The target was a DUF3303 domain-containing protein from Archaea.

Target sequence: MLFGVFAVHSPESCPLNNKKSKTTFLKIESKLKKSIKNHNINKLIAFYMSVLEHEWIIILDAKSAHDIETMCMDVGISSTSTVKIVPLNEFSKAIEKIRKS

Starting binder sequence: DERAVRAVLNALRNHHYFVRQGLYTRADIRKSRRMIRRLLRGIPSPAAYRYLRREAADFGLSDFFS

The predicted pose of the binder on its target:
């Protein structure tokens, strides 16, 4: 199942604007990439930052929403950002549902 | 500590959402409750604890706060 992780940090705590935040967020990124297997996450599909929105966007393939939440807590995303974790549908499947409605 | 409060708020909101959407099994609910209780033991002040109790009520999760 696809999940989106949307993690918003404050402008003041943005890693591009704050030296302490830079160090913290670089550690989070490193831990995240190393911990995918440890949290039973199948695959890291995409990892983006919206600089203007101060937001990390992470797309994951996993079986359990709780494993994603545990990963976010363990790597430090959940202590540094407001985190929303949501299931996603591939758009080709979502558009089929829309056409049939 | 603002970070500790933020972690609890994330956990409460996500727990509420995943239970409501049927994305947590019974085992997931038990694990999530354990995690939230562990995080709450790290809250440093009575004021932060009262704030979190108030926020938890909005999610129907007051039972974490005795």
């Amino acid at each position: 199942m696809l999940f989106g992780v949307f993690a918003v940090h404050s402008p003041e705590s943005c890693p591009l604007n704050n030296k302490k935040s830079k160090t913290t967020f670089l550690k989070i990124e490193s831990k995240l990439k190393k911990s995918i297997k440890n949290h039973n996450i199948n695959k890291l599909i995409a990892f983006y930052m919206s600089v203007l929105e101060h937001e990390w966007i992470i797309i994951l393939d996993a079986k359990s929403a709780h494993d994603i939440e545990t990963m976010c807590m363990d790597v430090g995303i959940s202590s540094t950002s407001t985190v929303k974790i949501v299931p996603l549908n591939e758009f080709s499947k979502a558009i089929e549902k829309i056409r049939k409605s | 500590d603002e970070r500790a409060v933020r972690a609890v708020l994330n956990a409460l909101r996500n727990h509420h959402y995943f239970v409501r959407q049927g994305l947590y099994t019974r085992a997931d609910i038990r694990k999530s409750r354990r995690m939230i209780r562990r995080l709450l033991r790290g809250i440093p002040s009575p004021a932060a604890y009262r704030y979190l109790r108030r926020e938890a009520a909005d999610f129907g999760l007051s039972d974490f706060f005795s």

Every structure and outcome here was computed, and none was confirmed by experiment.

## N14R

Under the N14R variant, interaction with the target was predicted to be essentially unaffected. Asn14, in the binder's first helix, had rested against target Glu69. Arginine formed a salt bridge there, reached target Ile85 and hydrogen-bonded to the backbone of target Val83. However, binder Arg13 lost its own bond to Val83, and binder Tyr17 left target Val86 and Pro87. Gains and losses may have cancelled, and we kept the starting design.

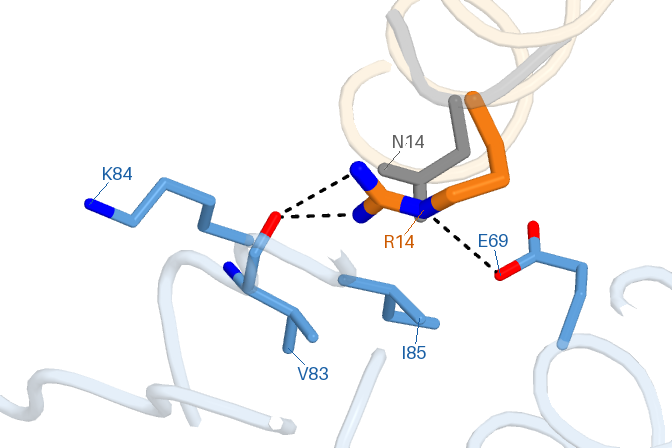
N14R near target Glu69, Val83 and Ile85, with the old side chain gray, the new one orange and target residues blue. In every panel, a dashed line is a polar contact in that particular model; the discussion ignores those that don't recur across predictions.

## R3G

Looking at R3G, the predicted binding verdict was favorable. Arg3, near the start of the first helix, had leaned on target Ser79, whereas glycine only grazed Ser78 and Ser79. Binder Arg6 also lost its packing against Ser79. Fewer contacts did not explain the gain, though a long, charged side chain may have been a burden here. This became the best design so far.

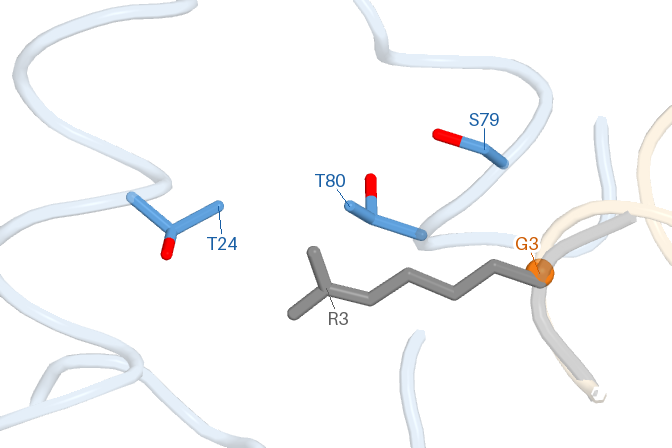
R3G beside target Ser79 and Thr80.

## R6Q/R13V

The R6Q/R13V variant was one to drop, with weaker predicted binding. Both first-helix arginines had hydrogen-bonded to the target's backbone, Arg6 at Ser79 and Arg13 at Val83. Gln6 retained only a contact with target Ser81, and Val13 had no lasting contact. Either lost bond could have mattered.

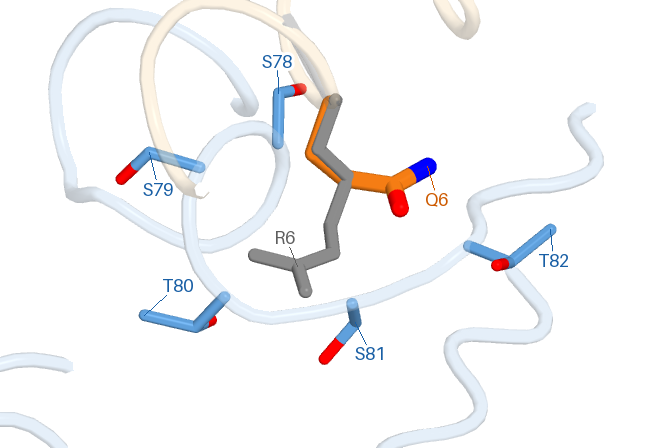
R6Q near target Ser79, Thr80 and Ser81.

## A7K

Engineered into the best design so far, A7K roughly preserved predicted binding. Ala7, in the first helix, had made a backbone-to-backbone hydrogen bond with target Ser78. Lysine gave that up but lay against target Met73, Ser78 and Ser79, while binder Arg6 regained its Ser79 packing. It looked like an even trade, and we kept alanine.

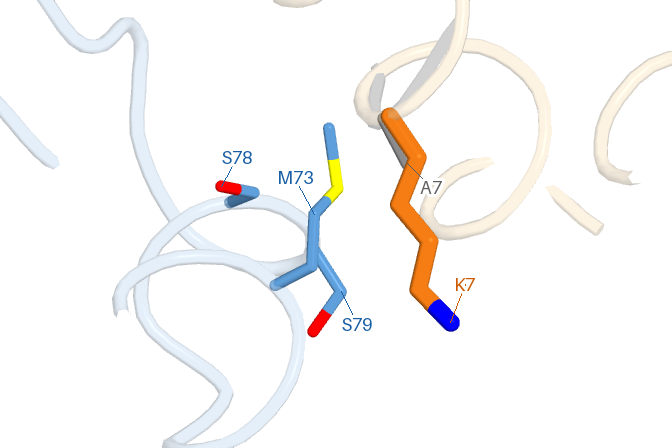
A7K beside target Met73, Ser78 and Ser79.

## R13G

Under R13G, interaction with the target was predicted to be disfavored. Binder Arg13 had bonded to the backbone of target Val83, which glycine could not reach. That loss was shared with the earlier valine swap, and glycine may also have destabilized the helix. Arginine stayed.

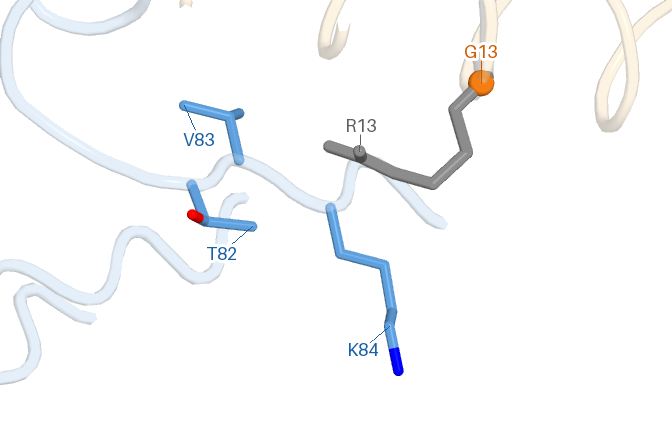
R13G near target Thr82, Val83 and Lys84.

## Y17F

For Y17F, the computed binding verdict was strongly unfavorable. This swap removed just a hydroxyl from the first helix, and the ring still sat against target Val86 and Pro87. Binder Arg13 lost its bond to target Val83, but the contacts did not account for so large a penalty. We kept tyrosine.

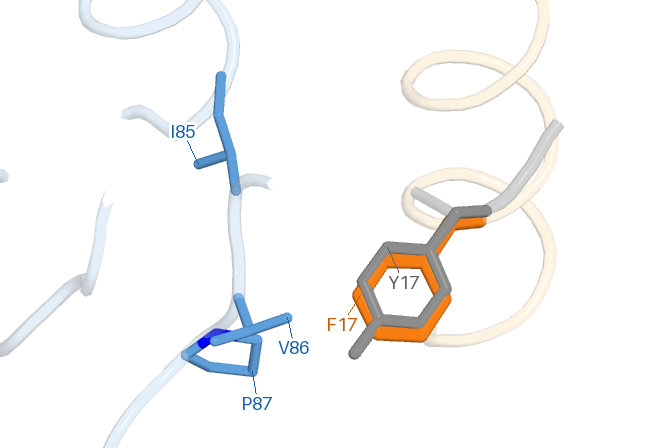
Y17F against target Val86 and Pro87.

## A7E/P46G

The A7E/P46G variant was predicted to bind worse, so we dropped it. Binder Glu7 touched target Ser78 and Ser79 but lost alanine's backbone bond and, unlike lysine, made no contact with Met73. Binder Asp28 also left target His66. Position 46, in the third helix, had no sustained target contact before or after, though glycine could have loosened the fold. The two effects could not be separated.

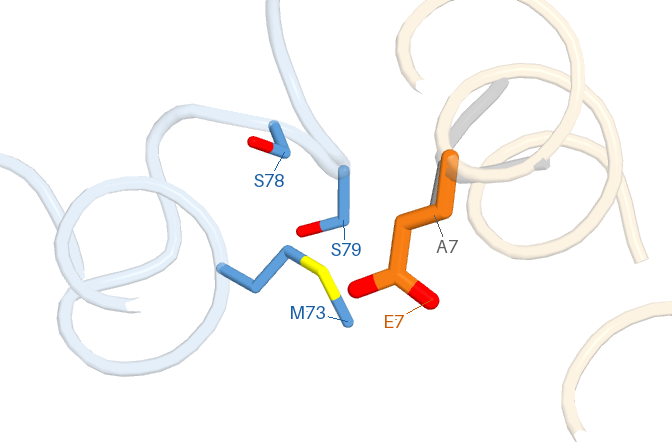
A7E beside target Met73, Ser78 and Ser79.

## A7F/D28N

Introduced together, A7F/D28N greatly loosened predicted binding, and we discarded the pair. Binder Ala7 had bonded to target Ser78, and Asp28, in the second helix, had met target His66. The variant could not be reliably placed on the target, so its contacts were unknown. A ring crowding Ser78 or a charge missing beside His66 could have been responsible.

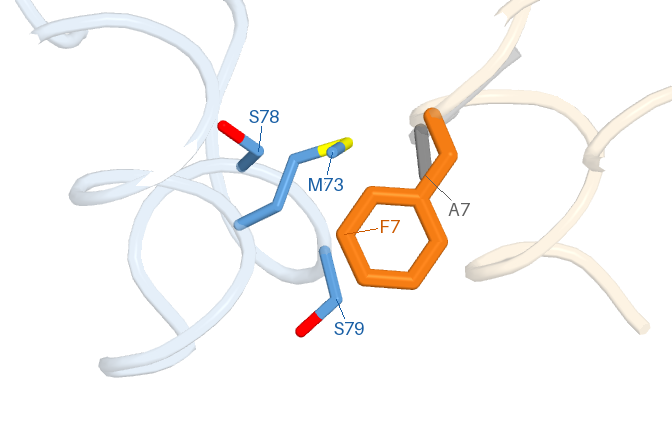
A7F near target Met73, Ser78 and Ser79.

## N10Q

Under N10Q, the modelled interaction was heavily disfavored. From the first helix, Asn10 had hydrogen-bonded to the target's backbone at Ser78, Ser81 and Val83. Glutamine offered the same amide on a longer arm, yet no dependable binding arrangement emerged. That network probably required asparagine's exact reach, and Asn10 stayed.

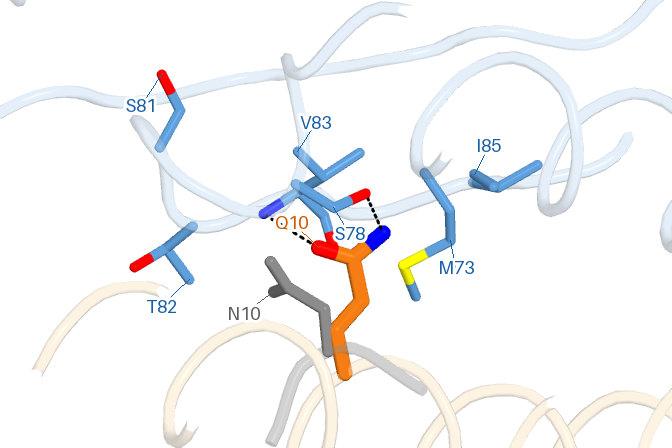
N10Q near target Ser78, Ser81 and Val83.

## N14Y

Looking at N14Y, the predicted binding verdict was sharply unfavorable. In the best design so far, binder Asn14 touched and hydrogen-bonded to target Glu69. With tyrosine, the binder's position became uncertain. A rigid ring may not have fitted where flexible arginine had been tolerated, and we rejected it.

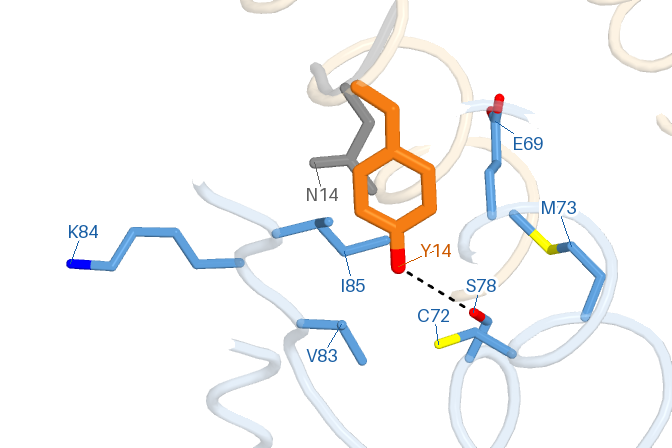
N14Y near target Glu69, Val83 and Ile85.

## F18L/D58K

The F18L/D58K variant was a keeper, with stronger predicted binding. Phe18, in the first helix, had touched target Ala65 and Ile85, while the smaller leucine touched only Ala65. Binder Asn14 now reached Ile85 and bonded to the backbone of target Val83, perhaps because it had more room. The charge reversal at position 58, in the third helix, involved no stable target contact. Neither swap could be credited alone, and both entered the best design so far.

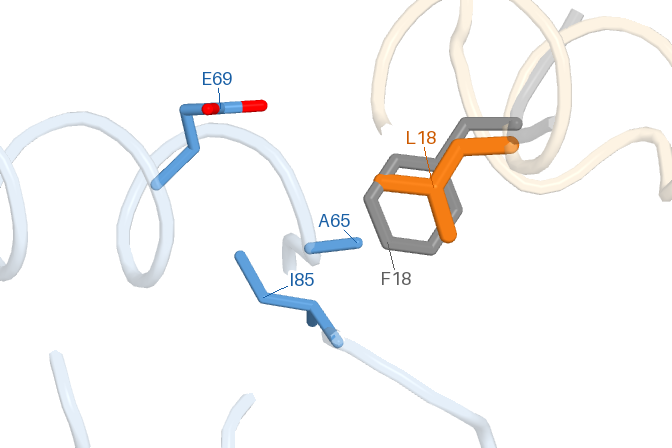
F18L near target Ala65 and Ile85.

## F59L

Added to the best design so far, F59L tightened predicted binding and was carried forward. Neither phenylalanine nor leucine at this third-helix position made lasting contact with the target. Binder Asn14 nevertheless gained a hydrogen bond to the backbone of target Ile85. The effect was presumably indirect, perhaps through the way the binder's helices settled together.

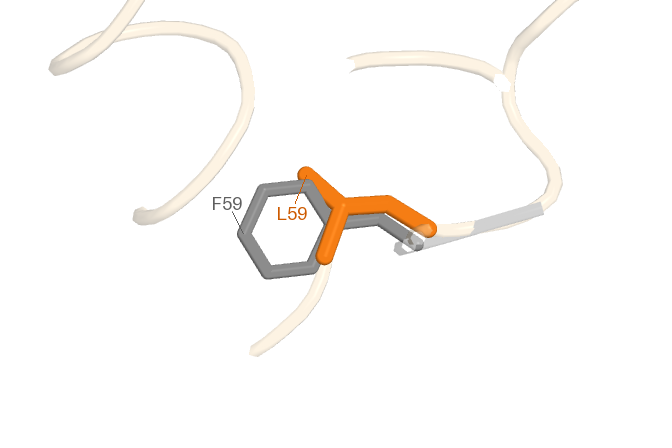
F59L, with no target residue close enough to be drawn.

## L23F/K31M

Under L23F/K31M, interaction with the target was predicted to be much weaker. Phe23, in the loop after the first helix, kept leucine's contacts with target Met1 and Pro87. Met31, in the second helix, stayed against target His66 as lysine had. Binder Leu18, Tyr24 and Met35 even gained contacts, although the backbone of binder Ser32 lost a hydrogen bond to His66. These shifts did not clearly explain the size of the decline or which swap caused it, and we kept neither.

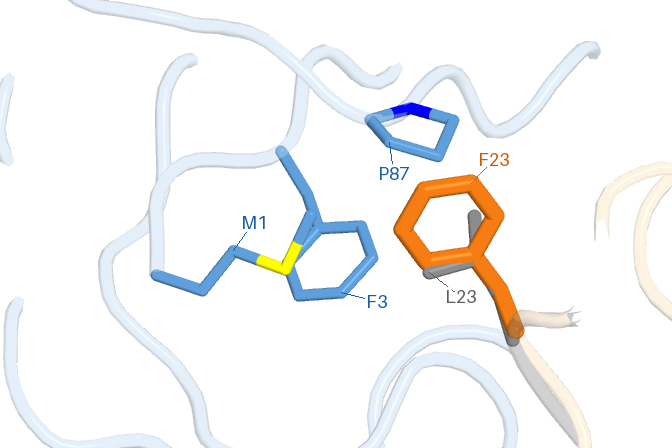
L23F near target Met1, Phe3 and Pro87.

## Y24R/L39F

For Y24R/L39F, the computed binding verdict was very unfavorable. In the binder's loop, Tyr24 had covered target Ala65 and His66, but arginine held only His66. Phe39, in the second helix, met target Met73 as leucine had, and binder Ala11 joined it. Binder Ser32 traded its backbone bond to His66 for a side-chain one, while binder Asn14 lost target Glu69 altogether. That disruption may have been costly, though we could not assign it to either swap. Both were set aside.

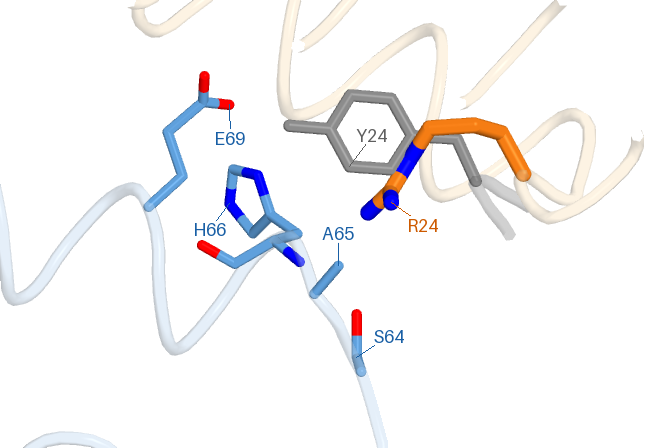
Y24R near target Ala65, His66 and Glu69.

## Y24W

The Y24W variant was one to drop, with far weaker predicted binding. Like arginine, tryptophan kept target His66 but lost Ala65. Again binder Asn14 parted from target Glu69, and the Ser32 backbone from His66. With only one swap involved, this suggested that tyrosine's particular shape helped seat the surrounding interface.

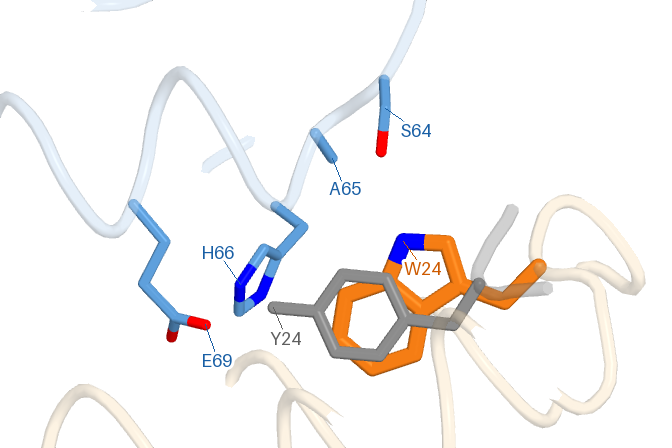
Y24W near target Ala65, His66 and Glu69.

## A7Q

Built into the best design so far, A7Q loosened predicted binding. Binder Gln7 retained alanine's backbone bond to target Ser78 and added contacts with Met73 and Ser79. Farther away, binder Met35 gained target His66 while Ser32 lost its backbone bond there. Since lysine had been tolerated, size alone was an unlikely explanation, and the local contacts offered none. Alanine stayed.

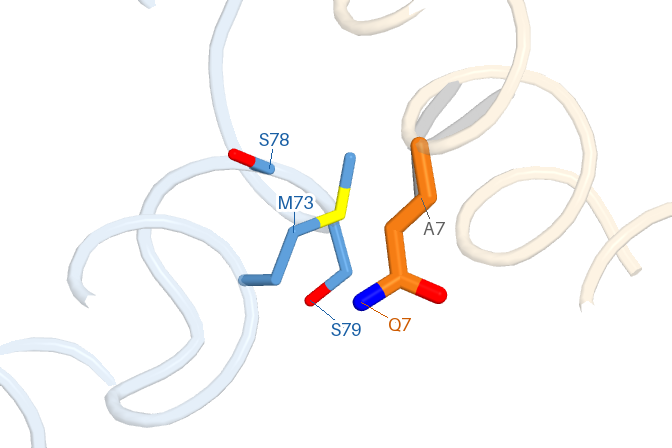
A7Q beside target Met73, Ser78 and Ser79.

## N14Q

Under N14Q, the modelled interaction was strongly disfavored. Binder Asn14 by now hydrogen-bonded to target Glu69 and the backbone of Val83 and Ile85. Glutamine still touched Glu69 and Ile85 but kept only the Ile85 bond. Binder Tyr24 picked up a bond to Glu69, while Leu23 left target Met1 and Ser32 lost its His66 bond. Bonding to both Glu69 and Val83, which arginine had also managed, seemed important here, and we kept asparagine.

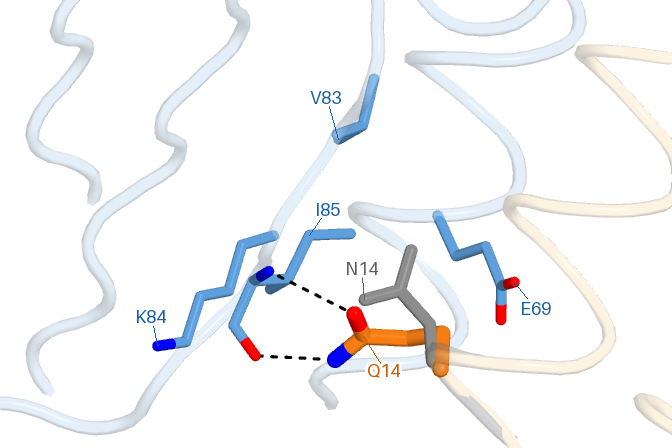
N14Q near target Glu69, Val83 and Ile85.

## D28I

Looking at D28I, the predicted binding verdict was deeply unfavorable, and we rejected the swap. Binder Ile28 touched target His66 as aspartate had. Binder Met35 gained contact with that histidine, while Ser32 lost its backbone bond to it. Aspartate's negative charge may have suited His66, which would also fit the earlier variant containing D28N, though isoleucine changed shape as well as charge.

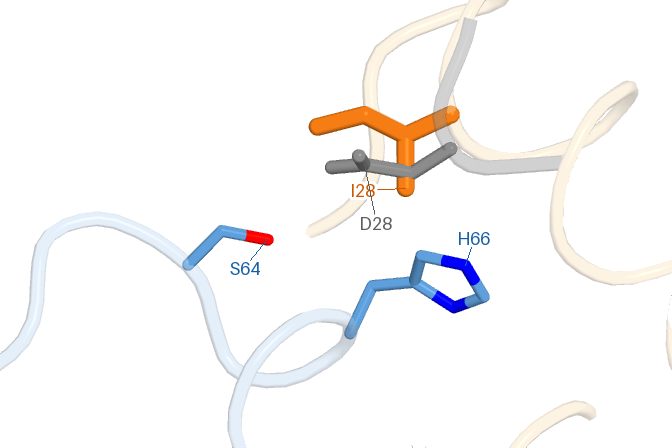
D28I beside target Ser64 and His66.

## What the target favored

The best design overall carried R3G/F18L/D58K/F59L. Its predicted binding was far better than the starting design's, and its interface was modelled with confidence.

Final sequence: DEGAVRAVLNALRNHHYLVRQGLYTRADIRKSRRMIRRLLRGIPSPAAYRYLRREAAKLGLSDFFS

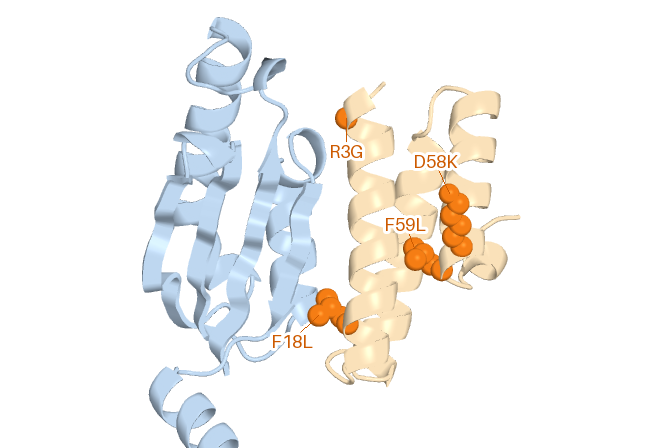
The final complex, with the target pale blue, the binder pale orange and side chains that differ from the start as orange spheres.

The predictions favored a first helix that offered hydrogen bonds to the target's backbone from Ser78 to Ile85. Short amides at binder positions 10 and 14 were central, with Asn14 also engaging target Glu69. Arg6 and a small Ala7 anchored the Ser78 end. Arg13 fared better than glycine, although its bond did not persist in the final model.

Around this polar center, the predictions favored binder Tyr17 against target Val86 and Pro87, Tyr24 across Ala65 and His66, and Asp28 beside His66. Binder Lys31 and the Ser32 backbone also met His66. Aliphatic side chains completed the interface, with Leu18 on target Ala65, Leu23 on Met1 and Pro87, and Met35 and Leu39 on Met73, though none was tested alone.

The predictions argued against lengthening either asparagine to glutamine, putting a ring at position 14, replacing either tyrosine, or making position 28 hydrophobic. Extra contacts did not reliably help. Every favored variant included a smaller side chain, at the edge of the interface or away from it, and left the central hydrogen-bonding residues in place.